# Fitting a minibinder to the strand edge of a DUF6504 protein

The target, a DUF6504 domain-containing protein from Bacillota: MMFEEIKEPVTVVAVFSRSKVAPRLFTWRQRNYSISRVTASWSDYEGEARRLFFSVVTDGANLYELCFHTRSLQWNLLRIYHD

The starting minibinder, 65 residues long: MKLFEDYDVRFIDDYEELEAELKKYLSEEMAEAVLEVVAESKGDYVAISIFNGGKNYILLVKVER

This is the structural model for those sequences.
Amino acid sequence: MMFEEIKEPVTVVAVFSRSKVAPRLFTWRQRNYSISRVTASWSDYEGEARRLFFSVVTDGANLYELCFHTRSLQWNLLRIYHD
Amino acid sequence: MKLFEDYDVRFIDDYEELEAELKKYLSEEMAEAVLEVVAESKGDYVAISIFNGGKNYILLVKVER
Repeated sequence: MMFEEIKEPVTVVAVFSRSKVAPRLFTWRQRNYSISRVTASWSDYEGEARRLFFSVVTDGANLYELCFHTRSLQWNLLRIYHD
Repeated sequence: MKLFEDYDVRFIDDYEELEAELKKYLSEEMAEAVLEVVAESKGDYVAISIFNGGKNYILLVKVER
């Protein structure tokens, strides 16, 4: 399994329910990626601010790793894992 | 959730207003895709975190549970 580090800001549409966050759509380099499933989620702290991480799949074979920064409200695409 | 209290966040409860706001930052194709996600979503809110021109714009839309 190979991966690319991207570390770029992206536009994300996410559903918030109580304390849960579920990303549904992101755009990267002018293309839309519809998220079919979140395969894993976790969090850590950057100082006092929490970061939320999501591994997601779209309609292709790739797995995308997204990060939500709770202080800045910014999303980044961190990595793409290729099959 | 207290995440949005200290940020420049736009609350929108009208689909026509949402479409107009999305088109300020997104292509028509992208805005349409966002509207479809909003229309089909279940939860408390949909947050649209737009990165454009080096800046983030946050739109919040209340949705049906």

The binder's second strand pairs with the target strand running from Thr11 to Phe16. Its second helix covers target Val13, Leu25 and Thr27, while its N-terminal loop meets a hydrophobic patch formed by target Phe16, Phe68 and Leu73.

All structures and outcomes here are computed predictions, untested by experiment. Each mutant makes swaps in the running best, initially the starting binder.

## The paired strand and its flanks

Problem: In the paired strand, Ile48 rests on target Val13, and Ser49 hydrogen-bonds with target Val12, backbone to backbone. With Ile48Met and Ser49Thr, would the binder hold on more firmly?

Solution: No, far less firmly, the prediction says. No reliable pose emerges, so contacts cannot explain the loss.

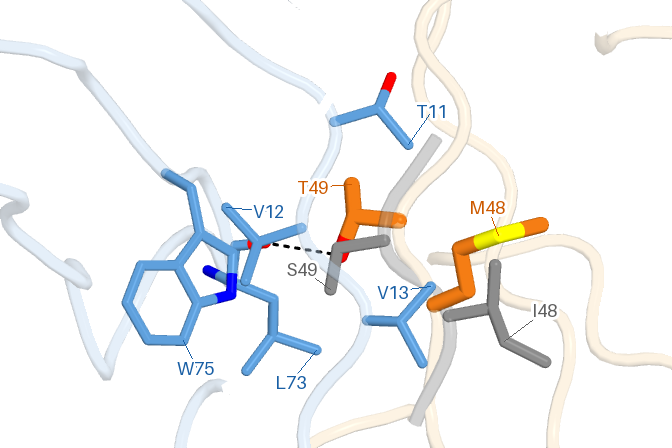
Ile48Met and Ser49Thr near target Val12, Val13 and Leu73, with old side chains gray, new ones orange and target residues blue. Here and below, any dashes link polar atoms that lie close in one sampled model; the text follows the consensus of the predictions, so the two can differ.

Problem: Loop residue Leu3 touches target Phe68 and Thr70, and helix residue Glu29 grazes target Asn32. Do Leu3Val and Glu29Leu make a better or a worse binder?

Solution: A much worse predicted binder, with no dependable placement. Valine may fall short of the patch, or leucine may suit a polar spot poorly.

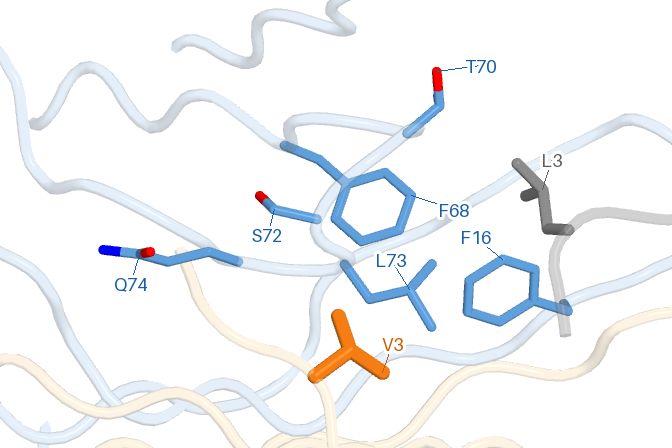
Leu3Val, overlaid on the earlier pose, near target Phe16, Phe68 and Thr70.

Problem: Along the strand, Tyr45 pairs with target Phe16, while Phe51 touches target Pro9 and bonds to Thr11. Do Tyr45Val and Phe51Leu push affinity up or down?

Solution: Sharply down, as modelled. Both backbone bonds survive and Leu51 adds target Val10, but the helix contacts rearrange. One or both rings may help seat the binder.

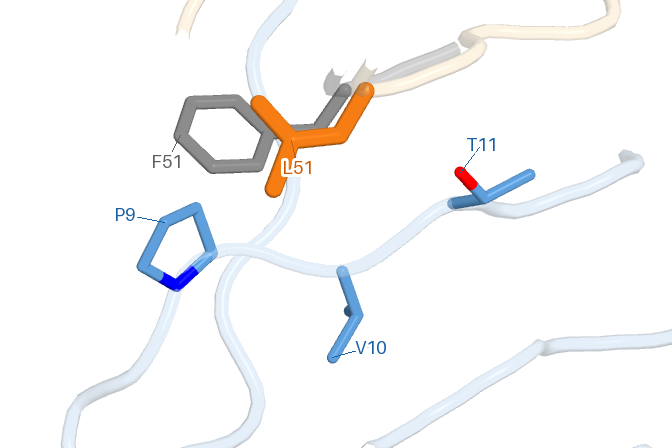
Phe51Leu beside target Pro9, Val10 and Thr11.

Problem: Strand residue Ala47 pairs with target Ala14 and lies against Phe16; the binder's Ser49 pairs with target Val12. How do Ala47Thr and Ser49Leu affect complex formation?

Solution: It is predicted to be strongly disfavoured, and the pose becomes uncertain. Branched threonine may crowd target Phe16, though neither swap is tested alone.

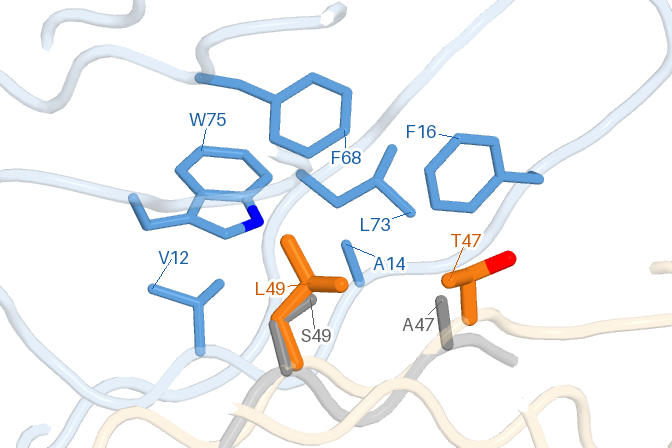
Ala47Thr and Ser49Leu, overlaid on the earlier pose, near target Val12, Ala14 and Phe16.

Problem: Leu3 meets target Phe68 and Thr70, and Ser49 pairs with target Val12. Do Leu3Ile and Ser49Pro improve the binder?

Solution: No, it is predicted to be far worse. Ile3 shifts to target Leu73. Pro49 touches target Thr11 through Val13 but loses the backbone bond, probably because proline lacks an amide hydrogen.

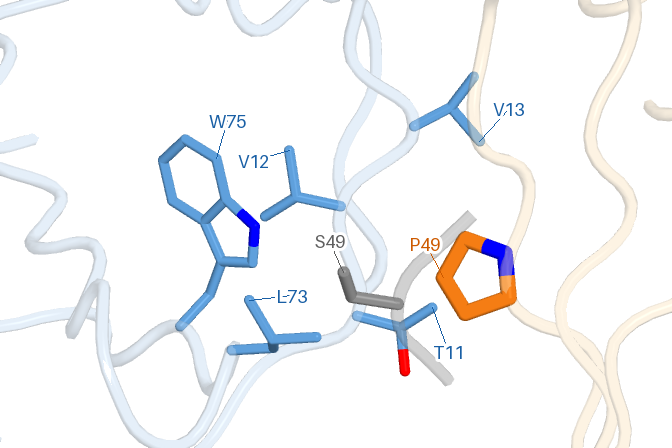
Ser49Pro against target Thr11, Val12 and Val13.

Problem: Strand residue Ile50 skims target Thr11, and Asn56, in the third strand, touches target Gln74. Would Ile50Tyr and Asn56Gln tighten the grip?

Solution: No, the modelled grip is much looser. Gln56 gains a bond to target Leu73's backbone, but the helix loses contacts with target Val13, Thr27 and Gln30. Tyr50 still hardly reaches the target and may disturb the binder's own packing.

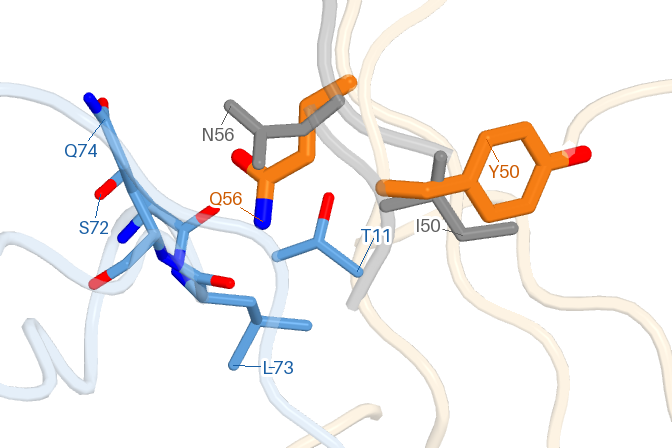
Ile50Tyr and Asn56Gln with target Thr11, Leu73 and Gln74.

Problem: In the paired strand, Val46 brushes target Val13 through Val15, and Ala47 meets target Ala14 and Phe16. Is the binder better or worse with Val46Met and Ala47Glu?

Solution: Far worse, by prediction, with no trustworthy pose. Pressing a larger, charged side chain against target Phe16 is a plausible cause.

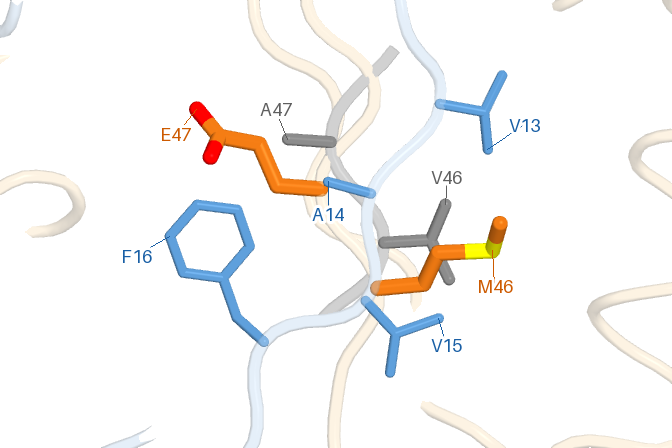
Val46Met and Ala47Glu along target Val13 through Phe16.

Problem: Loop residue Gly43 skims target Val15 through Ser17. Its strand neighbour Asp44 bonds to the backbones of target Phe16 and Arg18 and touches Ser17. Which way do Gly43Ile and Asp44Tyr move affinity?

Solution: Predicted affinity falls steeply, and no convincing pose remains. The turn may need glycine's flexibility, aspartate's hydrogen bonding, or both.

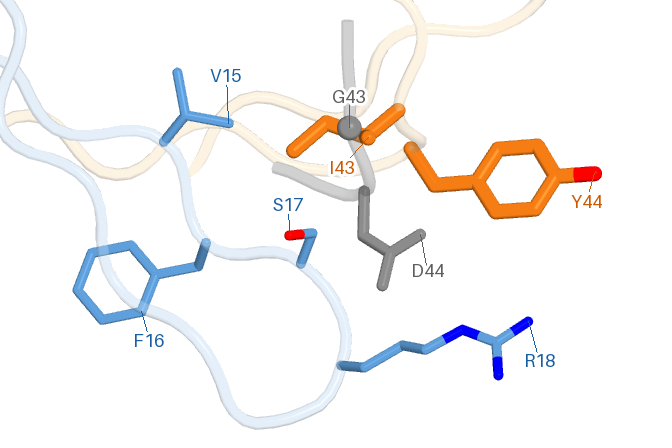
Gly43Ile and Asp44Tyr beside target Val15 through Arg18.

## The N-terminal loop and the helix

Problem: Loop residue Phe4 lies on target Phe16 and Leu73, while Val46 only brushes the target strand. Do Phe4Leu and Val46Ser make a better binder?

Solution: No, a far worse one in the model. Leu4 has no lasting target contact, and binder Tyr7 releases target Arg71. The ring may anchor the loop, though serine could also destabilise the strand.

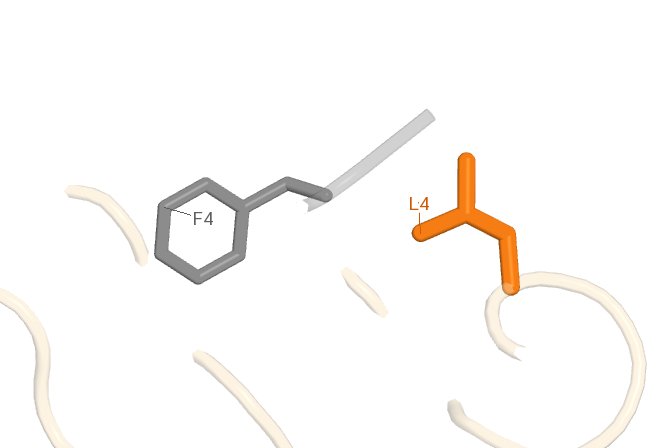
Phe4Leu, with the old binder overlaid on the new pose and no target residue near enough to draw.

Problem: Helix residue Met30 touches target Thr27 and Gln30, and Tyr45 pairs with target Phe16. Would Met30Leu and Tyr45Ala give a firmer hold?

Solution: No, a much weaker hold is expected. Leu30 moves to target Asn32. Ala45 stays paired, but neighbouring Asp44 loses its bonds to the target. As with Tyr45Val, removing the ring may unsettle the binder.

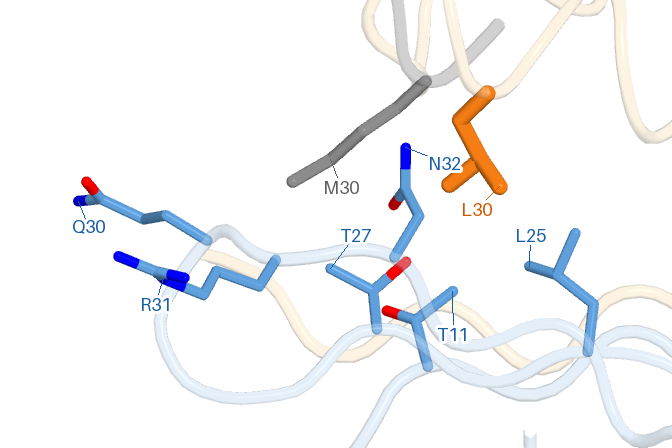
Met30Leu near target Thr27, Gln30 and Asn32.

Problem: Loop residue Tyr7 bonds to target Arg71's backbone and lies along Arg71 through Leu73; binder Tyr45 pairs with target Phe16. What do Tyr7His and Tyr45Phe do to complex formation?

Solution: It is predicted to be favoured, and this mutant becomes the running best. His7 keeps the bond, Phe45 adds packing against target Phe16, and Asn56 bonds to target Leu73's backbone. The extra hydrophobic contact may help, despite binder Arg65 nearing the like-charged target Arg18, but neither swap can claim the gain alone.

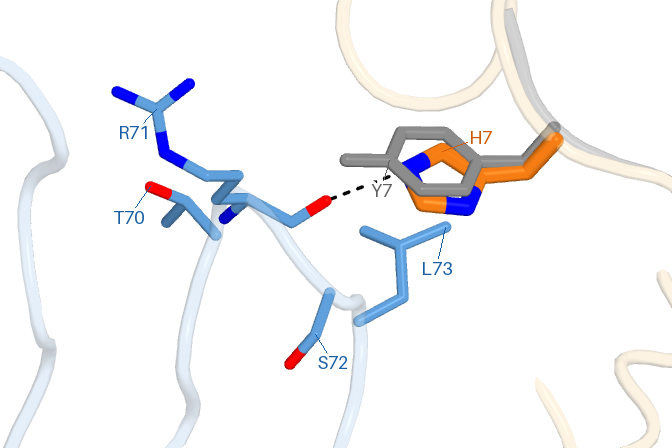
Tyr7His beside target Arg71, Ser72 and Leu73.

Problem: On the helix, Met30 now touches target Thr27, Gln30 and Asn32, and Val37 covers target Val13, Arg24 and Leu25. Do Met30Thr and Val37Thr improve the binder?

Solution: Yes, the prediction improves, and both join the running best. Thr30 hydrogen-bonds to target Asn32, Ala33 also reaches that residue, and Thr37 keeps valine's contacts. Ser49 replaces Asn56 in bonding to target Leu73. A short polar side chain at position 30 plausibly suits its polar surroundings.

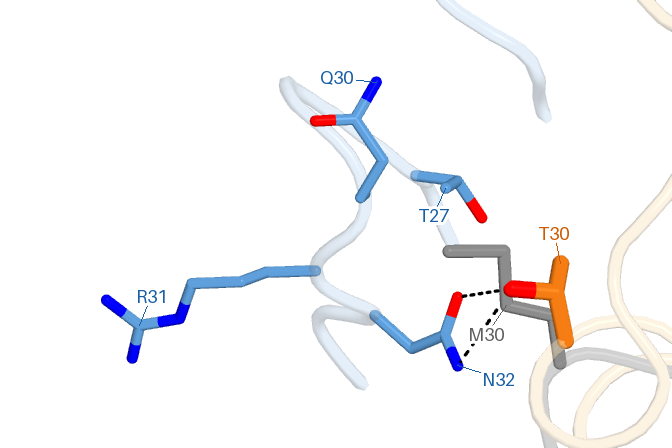
Met30Thr near target Thr27, Gln30 and Asn32.

## Around the rim and the hydrophobic patch

Problem: Thr30 touches target Thr27 and bonds to Asn32, while binder Asn56 rests on target Gln74. Would Thr30Asp and Asn56Asp strengthen the hold?

Solution: No, the predicted hold is about as firm, so neither is kept. Asp30 preserves the bond and Asp56 gains one to target Gln74, while Ser49 loses its bond to target Leu73. The changes may cancel.

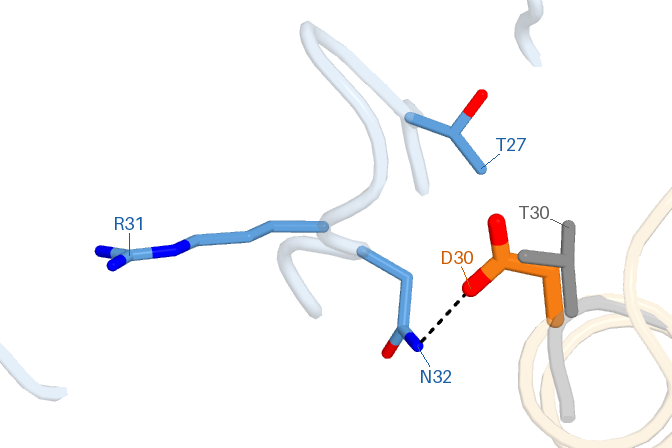
Thr30Asp with target Thr27, Arg31 and Asn32.

Problem: Phe45 pairs with and leans on target Phe16, and Ser49 bonds to target Val12 and Leu73. Do Phe45Trp and Ser49Phe leave the binder better or worse?

Solution: Neither; the prediction is comparable, and the running best stands. Both stay paired, and Phe49 reaches target Phe16, Phe68, Leu73 and Trp75, so bulk alone is unlikely to explain the earlier losses at position 49. Losing serine's bond to target Leu73 and the packing at position 45 may offset this gain.

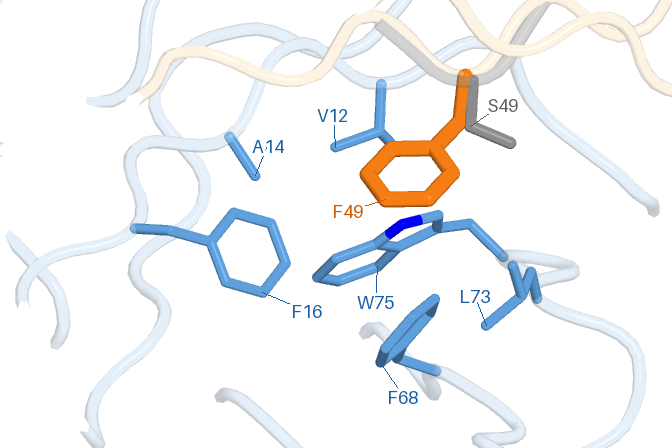
Ser49Phe among target Phe16, Phe68, Leu73 and Trp75.

Problem: Glu29 grazes target Asn32, and Ile58, in the third strand, touches target Leu73. Do Glu29Asp and Ile58Ser raise or lower affinity?

Solution: Predicted affinity hardly moves, and neither carries forward. Asp29 remains marginal, Ser58 only skims target Leu73, and Asn56 bonds to that residue's backbone. Isoleucine's contact seems dispensable.

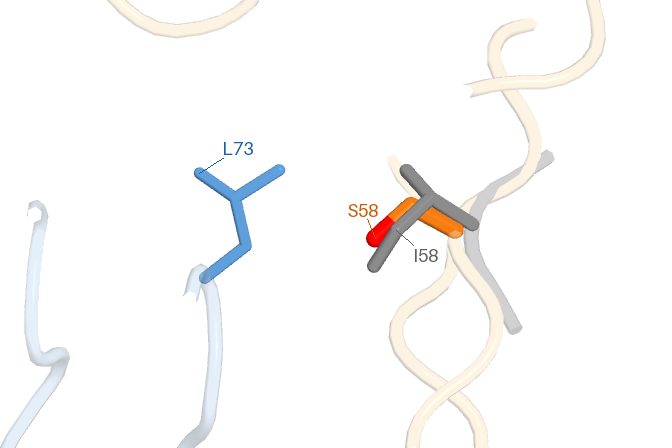
Ile58Ser beside target Leu73.

Problem: Thr37 covers target Val13, Arg24 and Leu25, and binder Asn56 touches target Gln74. How do Thr37Val and Asn56Gln affect complex formation?

Solution: It is predicted to be about unchanged, so the running best stays. Val37 keeps the same partners, and Gln56 again bonds to target Leu73. This suggests, without isolating either, that Met30Thr drove the earlier helix gain and Ile50Tyr the loss seen alongside Asn56Gln.

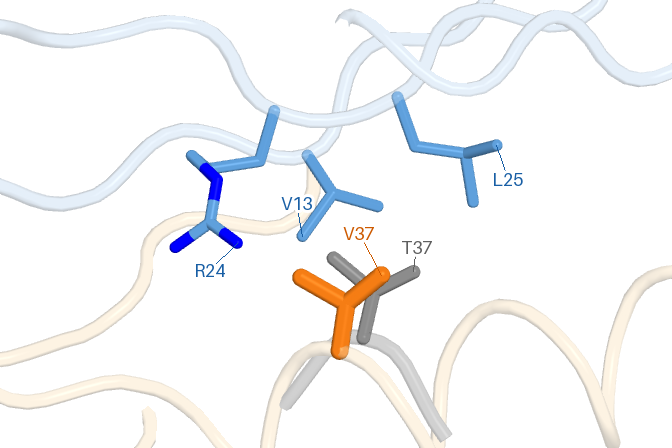
Thr37Val against target Val13, Arg24 and Leu25.

Problem: His7 bonds to target Arg71 and touches Leu73, while binder Gly43 skims the target strand. Do His7Asn and Gly43Trp make a better binder?

Solution: No, a far worse one is predicted. Asn7 bonds to target Ser72's backbone instead. Trp43 gains target Val15 and Ser17, but Asp44 loses its bonds to target Phe16 and Arg18. As with Gly43Ile, bulk may distort the turn.

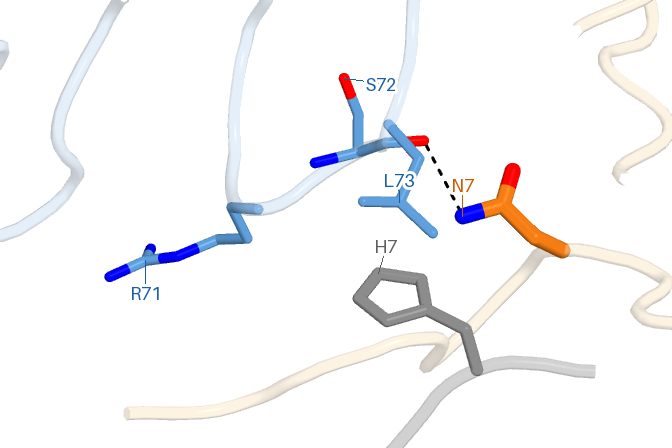
His7Asn near target Arg71, Ser72 and Leu73, with the old binder overlaid on the new pose.

## The whole interface

The best design overall carries Tyr7His, Met30Thr, Val37Thr and Tyr45Phe: MKLFEDHDVRFIDDYEELEAELKKYLSEETAEAVLETVAESKGDFVAISIFNGGKNYILLVKVER

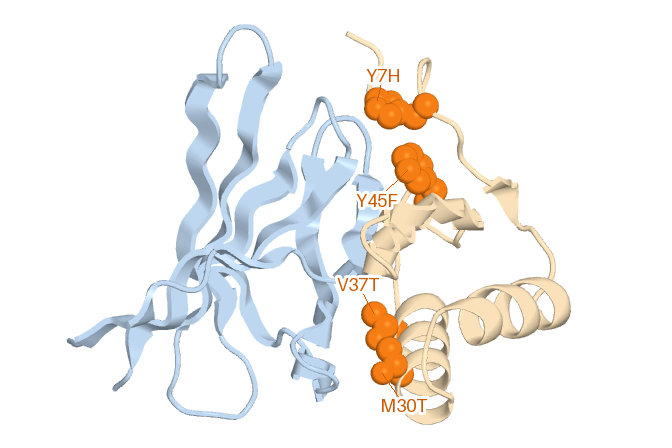
The final complex, with the target pale blue, the binder pale orange and the changed side chains as orange spheres.

The predictions favour an intact binder strand, with positions 44, 45, 47, 49 and 51 bonding along target Thr11 to Phe16. They favour Gly43 and Asp44 at its entrance, an aromatic ring at 45 and a small alanine at 47. Position 49 accommodates serine or phenylalanine. Ile48, Ile50 and Phe51 look safest unchanged, although every swap here comes with a partner.

On the flanks, the models prefer binder Leu3 and Phe4 on the hydrophobic patch, a residue at 7 that bonds to target Arg71's backbone, and a short polar side chain at 30 facing target Asn32. Position 37 takes valine or threonine, and 56 and 58 appear forgiving.

The predictions argue against proline in the paired strand, bulk at 43, bulk or charge at 47, and new packing that costs the strand its backbone hydrogen bonds.